Designing a minibinder against the exodeoxyribonuclease 7 small subunit

The site on the exodeoxyribonuclease 7 small subunit from Chloroflexota poses a mixed chemical problem. Its helices present a long, leucine-rich hydrophobic surface, bordered by glutamates and a loop with exposed backbone. A binder has to cover the nonpolar surface without leaving buried polar groups short of partners.

Target sequence: MNAHDDPIPQMSFEAALKALEETVARLEAGELSLEESLALFERGQRLADHCNRQLEQATLRVEQLTADGEIVTLEDA

The starting design is an 85-residue minibinder that meets the target mainly through its first helix, with a smaller contact from its third.

Starting sequence: SSSSSSEEALKEKVKELTQALRLVLLARLIKHAVKNGRKPDRKDVAEFLRILAENEGSEFVRRHRRWLREVLRFIEEFEREEEEQ

Backbone model:
């Protein structure tokens, strides 16, 4: 367990998104071995899945509130 | 419903980054094979081309057009040689 690979399910959306951006940049730089690139890709996939999961949960909550016919503007975080 | 505009932008950004991850990995695999005198894996080439076409308008693809075009030329060159044999 590395400090750079903090447990992803515990990360905030913003932290995970930033980590995903950094992962793409590191892969892009091309200074990694193929083995290191595959590991970083796998971490990037997990970060993206986490981000998507949080966005889906936020979307579902908005849909539940608006299904009552009320308009709610709570999702700007 | 209007509260979702920044959420949709975030969803799009995550999608774009996910596709960028795949493109970069596939590009490295293709270039590595070519530089070592080996034919790139056909599935890797097909997936690279599909993802590139799906993301033509993305900021990542625009920023890296020159590099991605170089990979495309490697692919085209190998496909042409394969057909002649």
């Amino acid at each position: 367990m590395n400090a750079h690979d903090d447990p992803i399910p515990q990360m905030s959306f913003e932290a995970a998104l930033k980590a995903l951006e950094e992962t793409v940049a590191r892969l892009e730089a091309g200074e990694l071995s193929l083995e290191e690139s595959l590991a970083l890709f796998e971490r990037g996939q997990r970060l993206a899945d986490h981000c998507n999961r949080q966005l889906e949960q936020a979307t579902l909550r908005v849909e539940q509130l608006t299904a009552d016919g009320e308009i709610v503007t709570l999702e700007d975080a | 419903s209007s509260s979702s505009s920044s959420e949709e932008a975030l969803k799009e950004k995550v999608k774009e980054l996910t596709q960028a991850l795949r493109l970069v990995l596939l590009a490295r695999l293709i270039k590595h094979a070519v530089k070592n005198g080996r034919k790139p894996d056909r599935k890797d080439v097909a997936e690279f081309l599909r993802i590139l076409a799906e993301n033509e308008g993305s900021e990542f693809v625009r920023r890296h057009r020159r590099w991605l075009r170089e990979v495309l030329r490697f692919i085209e060159e190998f496909e042409r040689e394969e057909e002649e044999q």

All structures and effects described here come from computation, not from experiment. Each candidate is made from the best design so far and compared with it, and all mutations are in the binder.

1. Leu10→Glu + Leu29→Asp. In the first helix, Leu10 rests against target Phe13, and Leu29 grazes target Leu34. Predicted affinity sinks below that of the starting design. No reliable bound structure emerges, but a likely cause is the cost of placing carboxylates beside nonpolar side chains.

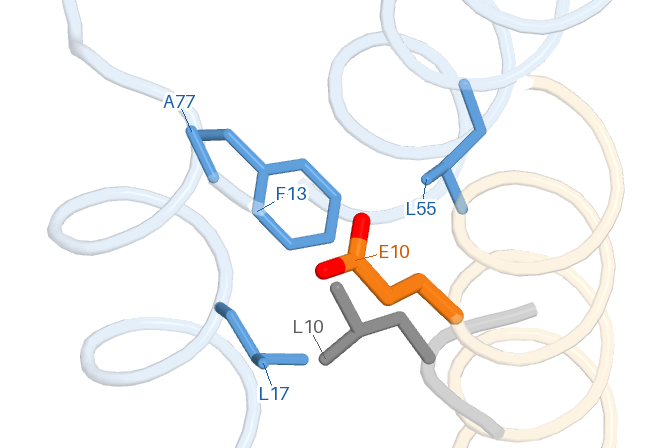
Leu10→Glu, overlaid on the earlier pose near target Phe13 and Leu55, with the old side chain gray, the new one orange and target residues blue. Throughout, dashed lines are the polar contacts of just the one model drawn; the discussion ignores those that don't recur across predictions.

2. Lys11→Arg + Arg28→Leu. Lys11 lies against target Leu55 and hydrogen-bonds to target Thr59. Farther along the first helix, Arg28 hydrogen-bonds to the target's Ser37 and its loop backbone at Gly30 and Leu32. The pair is predicted to disfavor complex formation. The new contacts are uncertain, but leucine cannot make side-chain hydrogen bonds, so it is a likelier cause than the conservative change at 11.

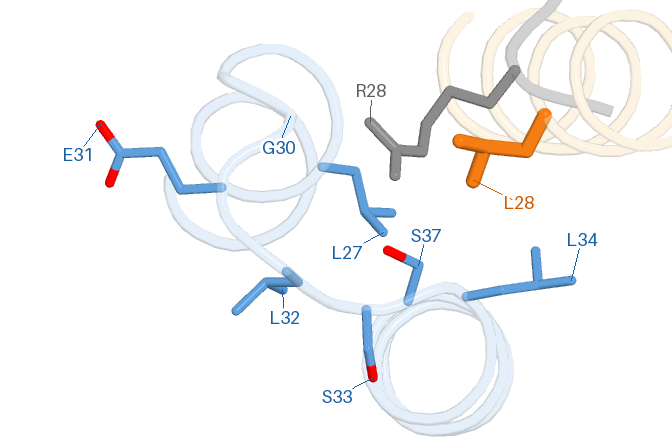
Arg28→Leu beside target Gly30, Leu32 and Ser37.

3. Ser6→Lys + His32→Leu. At opposite ends of the first helix, Ser6 has no lasting contact and His32 leans on target Leu34. Modelled binding stays about where it was, and the pair is not kept. Lys6 finds no partner and Leu32 covers the same target leucine, suggesting that this contact does not need histidine.

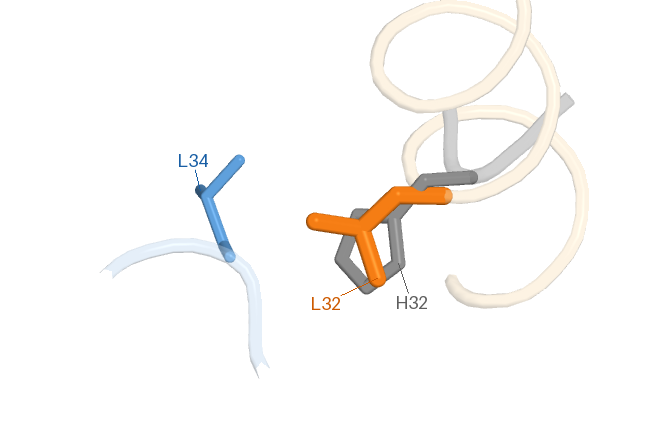
His32→Leu beside target Leu34.

4. Lys11→Trp + Arg22→Ile + Arg28→Leu. Lys11 meets target Leu55 and Thr59, Arg22 lies against target Phe41, and Arg28 holds the target loop. With these mutations, the binder is expected to bind more loosely. It cannot be placed with confidence. Losing the hydrogen bonds at 28 is again plausible as a cause, though the other mutations may contribute.

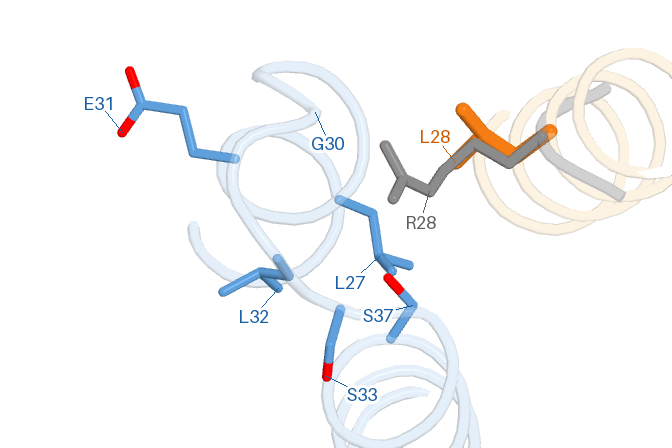
Arg28→Leu, overlaid on the earlier pose near target Gly30, Leu32 and Ser37.

5. Leu21→Tyr + Arg22→Phe. Midway along the first helix, Leu21 nestles among target Leu20, Val24, Phe41 and Gly44, and Arg22 shares that phenylalanine. Predicted affinity is sharply down. No dependable complex is found. The hollow over the target glycine may suit leucine but not a larger ring with a hydroxyl, although neither mutation is tested alone.

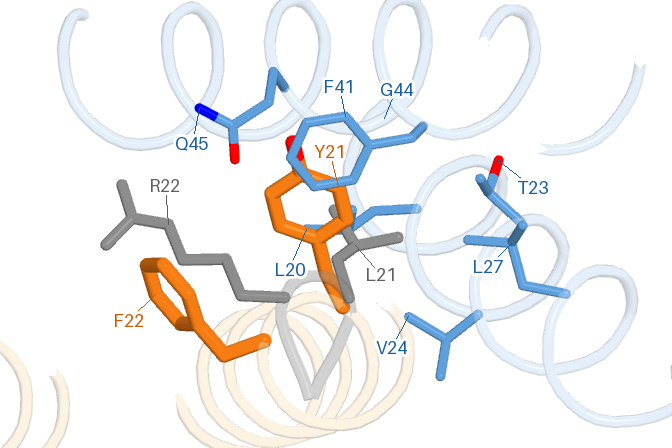
Leu21→Tyr + Arg22→Phe, overlaid on the earlier pose near target Leu20, Val24, Phe41 and Gly44.

6. Ser3→Tyr + Lys11→Val. Ser3, near the N-terminus, has no stable partner, while Lys11 contacts target Leu55 and Thr59. Computed affinity stays roughly level, so the starting design stands. Tyr3 remains unengaged and Val11 only brushes target Leu55, which suggests that the lysine's hydrogen bond is dispensable.

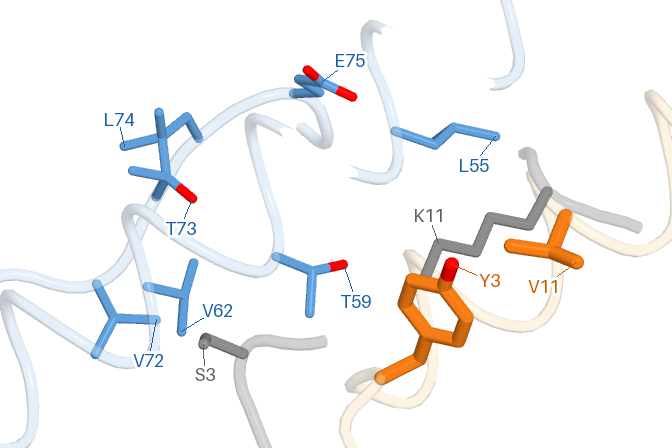
Ser3→Tyr + Lys11→Val with target Leu55, Thr59 and Leu74.

7. Val14→Thr + Leu17→Val + Val24→Gly. Along one face of the first helix, Val14 meets target Phe13, Ala48 and Cys51, Leu17 meets target Leu20, Glu21 and Val24, and binder Val24 meets target Leu27. In the model, the set disfavors complex formation. The bound geometry is unresolved, but each mutation removes nonpolar surface, and glycine may also loosen the helix.

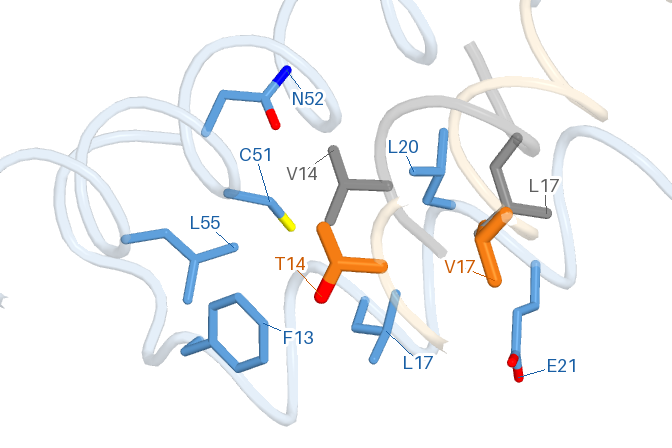
Val14→Thr + Leu17→Val near target Phe13, Leu20, Glu21 and Cys51.

8. Leu25→Ile + Leu29→Pro. Leu25 sits against target Leu38 and Phe41, and Leu29 skims target Leu34. Predicted binding gets worse. There is no trustworthy complex to inspect. Proline probably disrupts the first helix, and branched isoleucine may fit less well than leucine.

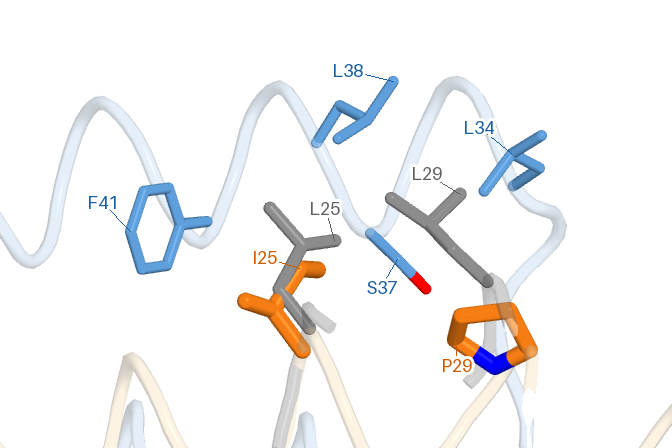
Leu25→Ile + Leu29→Pro near target Leu34, Leu38 and Phe41.

9. Lys13→Tyr + Arg28→Asp + Phe60→His. Lys13 forms a salt bridge with target Glu21, Arg28 bonds to the target's loop and Ser37, and third-helix Phe60 grazes target Val24 and Glu28. The candidate is expected to bind much as before and is set aside. Tyr13 lies against target Leu17 and hydrogen-bonds to target Glu21, His60 bonds to target Glu28, and Asp28 keeps only the serine bond. Binder Val14 loses target Phe13. The gains may offset the losses.

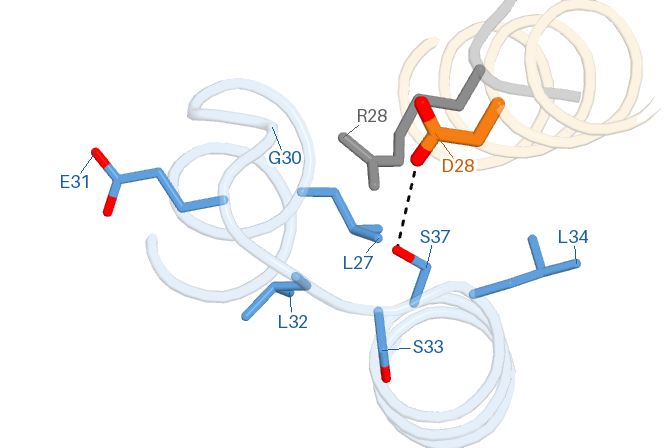
Arg28→Asp beside target Gly30, Leu32 and Ser37.

10. Leu10→Ala + Lys13→Arg + Leu17→Ser. Leu10 covers target Phe13, Lys13 pairs with target Glu21, and Leu17 spans target Leu20, Glu21 and Val24. Predicted affinity is down. No clear binding mode appears. Arginine preserves the charge, so removing the two leucines is the likelier cause.

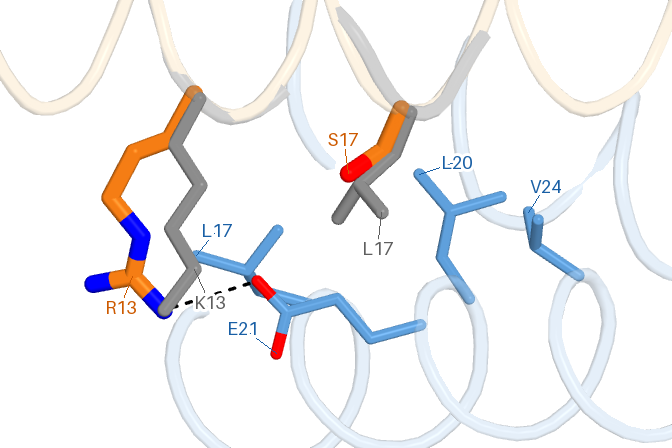
Lys13→Arg + Leu17→Ser near target Leu20, Glu21 and Val24.

11. Glu7→Gly + Leu25→Phe. Glu7 lightly touches target Leu55, Ala58 and Thr59, and Leu25 rests on target Leu38 and Phe41. Computed affinity rises, making this the best design so far. Gly7 has no persistent contact, while Phe25 keeps both partners and adds target Ser37. The ring plausibly covers this patch more fully, though removing the glutamate may also help.

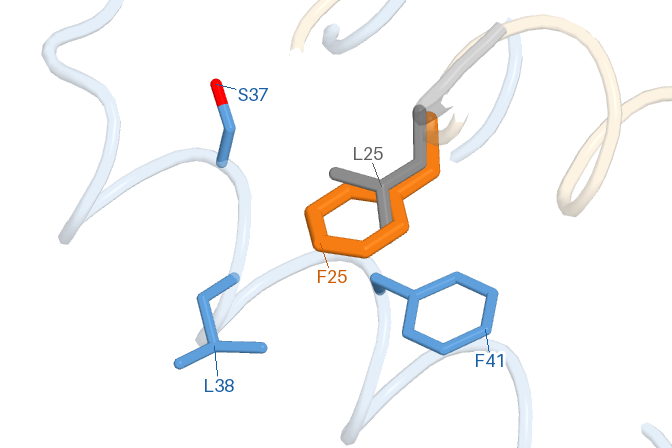
Leu25→Phe beside target Ser37, Leu38 and Phe41.

12. Gly7→Leu + His64→Ala. Gly7 offers the target no side chain, while third-helix His64 touches and hydrogen-bonds to target Glu28. The pair is predicted to favor complex formation and is carried forward. Leu7 reaches target Ala58, Thr59 and Leu74. Ala64 hardly meets target Glu28, which now forms a salt bridge with binder Arg63. Binder Lys11 regains its bond to target Thr59, while binder Leu21 and Arg22 lose target Leu27 and Phe41, respectively. A longer hydrophobic face and the new charge pair could both contribute.

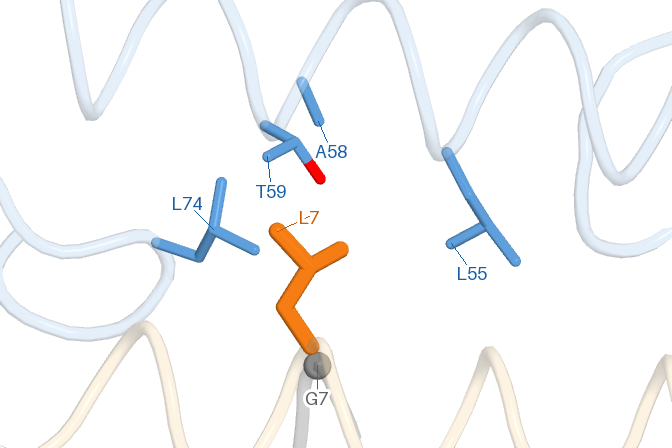
Gly7→Leu near target Ala58, Thr59 and Leu74.

13. Ser2→Ile + Arg28→Tyr + Leu68→Phe. Ser2 and third-helix Leu68 have no regular target contact. Arg28 now touches target Gly30 and bonds to the target's Ser37 and Leu32 backbone. Modelled binding gets worse, and the candidate is dropped. Tyr28 lies against target Leu27 and Ser37 and bonds to that leucine's backbone, while binder Trp67 loses a hydrogen bond to target Glu28. Ile2 and Phe68 remain unengaged, and the contacts do not single out a cause.

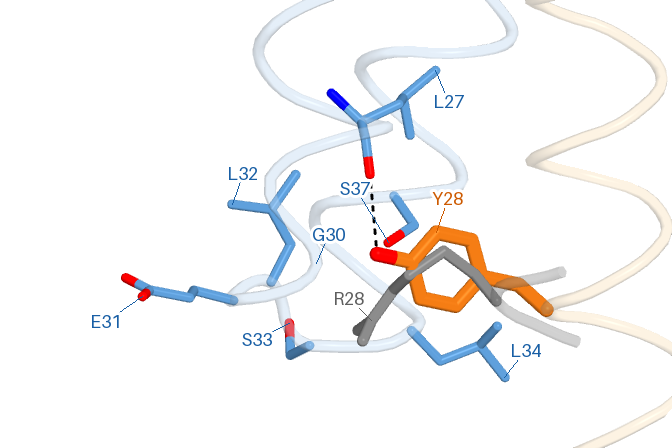
Arg28→Tyr beside target Leu27, Gly30, Leu32 and Ser37.

14. Val24→Leu + Arg28→Tyr + Phe60→Tyr. Binder Val24 contacts target Leu27 and Glu28, Arg28 holds the target's loop and Ser37, and Phe60 meets target Val24 and Glu28. This candidate is expected to bind more tightly and becomes the best design so far. Tyr28 hydrogen-bonds to the target backbone at Leu27, Gly30 and Glu31 and nestles against target Leu27, Gly30, Leu32 and Ser37. Leu24 keeps both partners, and Tyr60 keeps target Val24. Binder Lys13, Leu17 and Arg63 gain packing, while binder Trp67 leaves target Glu28. The same tyrosine appears in candidate 13, so its companions evidently matter, perhaps by changing how the ring sits against the loop.

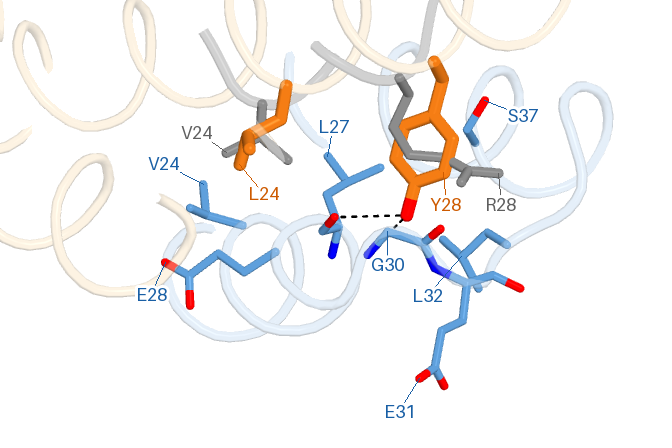
Val24→Leu + Arg28→Tyr near target Leu27, Glu28, Gly30 and Glu31.

15. Lys11→Glu + Tyr28→Asn. Lys11 contacts target Leu55 and Thr59, and Tyr28 lies along the target loop. Predicted affinity goes down, and neither mutation is kept. Glu11 preserves the lysine's contacts, but Asn28 reaches only target Ser37. Binder Tyr60 loses target Val24 as binder Leu21 gains target Leu27. Releasing the loop is the likely cost, though added negative charge may also suit this acidic target poorly.

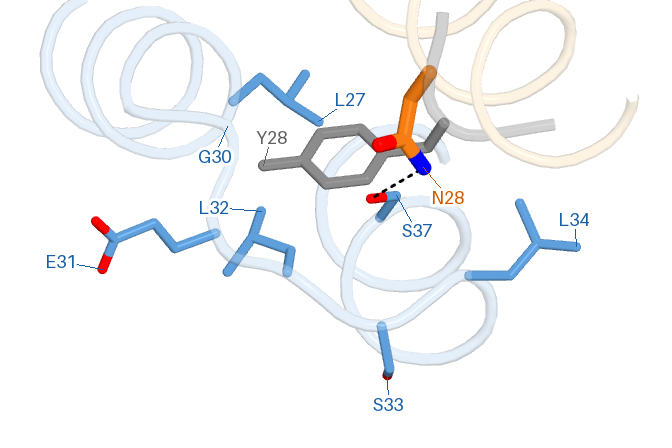
Tyr28→Asn beside target Leu27, Gly30, Leu32 and Ser37.

16. Lys11→Gln + Val61→Ile. Lys11 meets target Leu55 and Thr59, while third-helix Val61 has no settled contact. Computed affinity stays about level, and the best design so far is retained. Gln11 reproduces the lysine's contacts, and Ile61 just reaches target Glu28. Binder Arg63 and Trp67 gain hydrogen bonds to that residue and binder Leu21 gains target Leu27, but binder Tyr60 loses target Val24. These shifts seem to have little net effect.

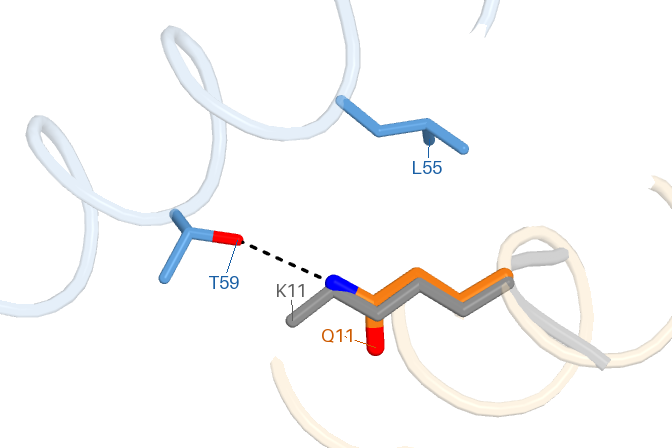
Lys11→Gln beside target Leu55 and Thr59.

Candidate 14 is the best design overall, with a confidently modelled interface and predicted binding far better than at the start. It carries Glu7→Leu + Val24→Leu + Leu25→Phe + Arg28→Tyr + Phe60→Tyr + His64→Ala.

Final sequence: SSSSSSLEALKEKVKELTQALRLLFLAYLIKHAVKNGRKPDRKDVAEFLRILAENEGSEYVRRARRWLREVLRFIEEFEREEEEQ

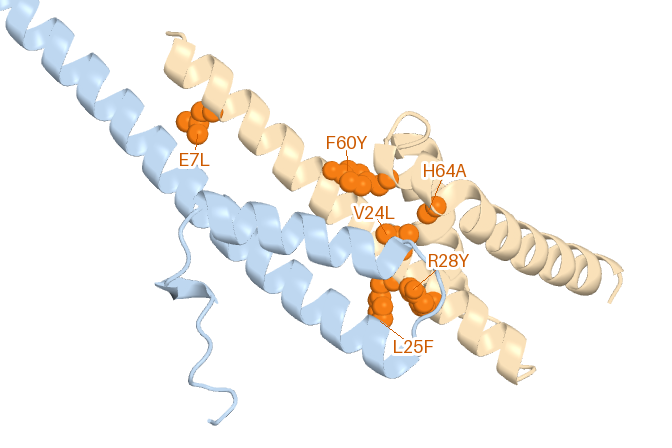
The final complex, with the target pale blue, the binder pale orange and side chains that differ from the start as orange spheres.

The predictions favor a continuous hydrophobic face on the binder's first helix, although every preference is inferred from mutations made in groups. Binder Leu7, Leu10 and Val14 cover the patch around target Phe13, Leu55 and Ala58. Leucines at binder positions 17, 21 and 24 fill the middle, and Phe25 covers target Leu38 and Phe41. At the target loop, the favored residue both packs and hydrogen-bonds to backbone, as binder Tyr28 does when accompanied by Leu24 and Tyr60. Along the edge, binder Lys13 and Arg63 pair with target Glu21 and Glu28, with a small alanine at binder position 64. Binder positions 11 and 32 appear more tolerant. The predictions disfavor shrinking the hydrophobic face or making it polar, placing aromatic rings at both 21 and 22, putting proline in the first helix, and using leucine or asparagine at 28.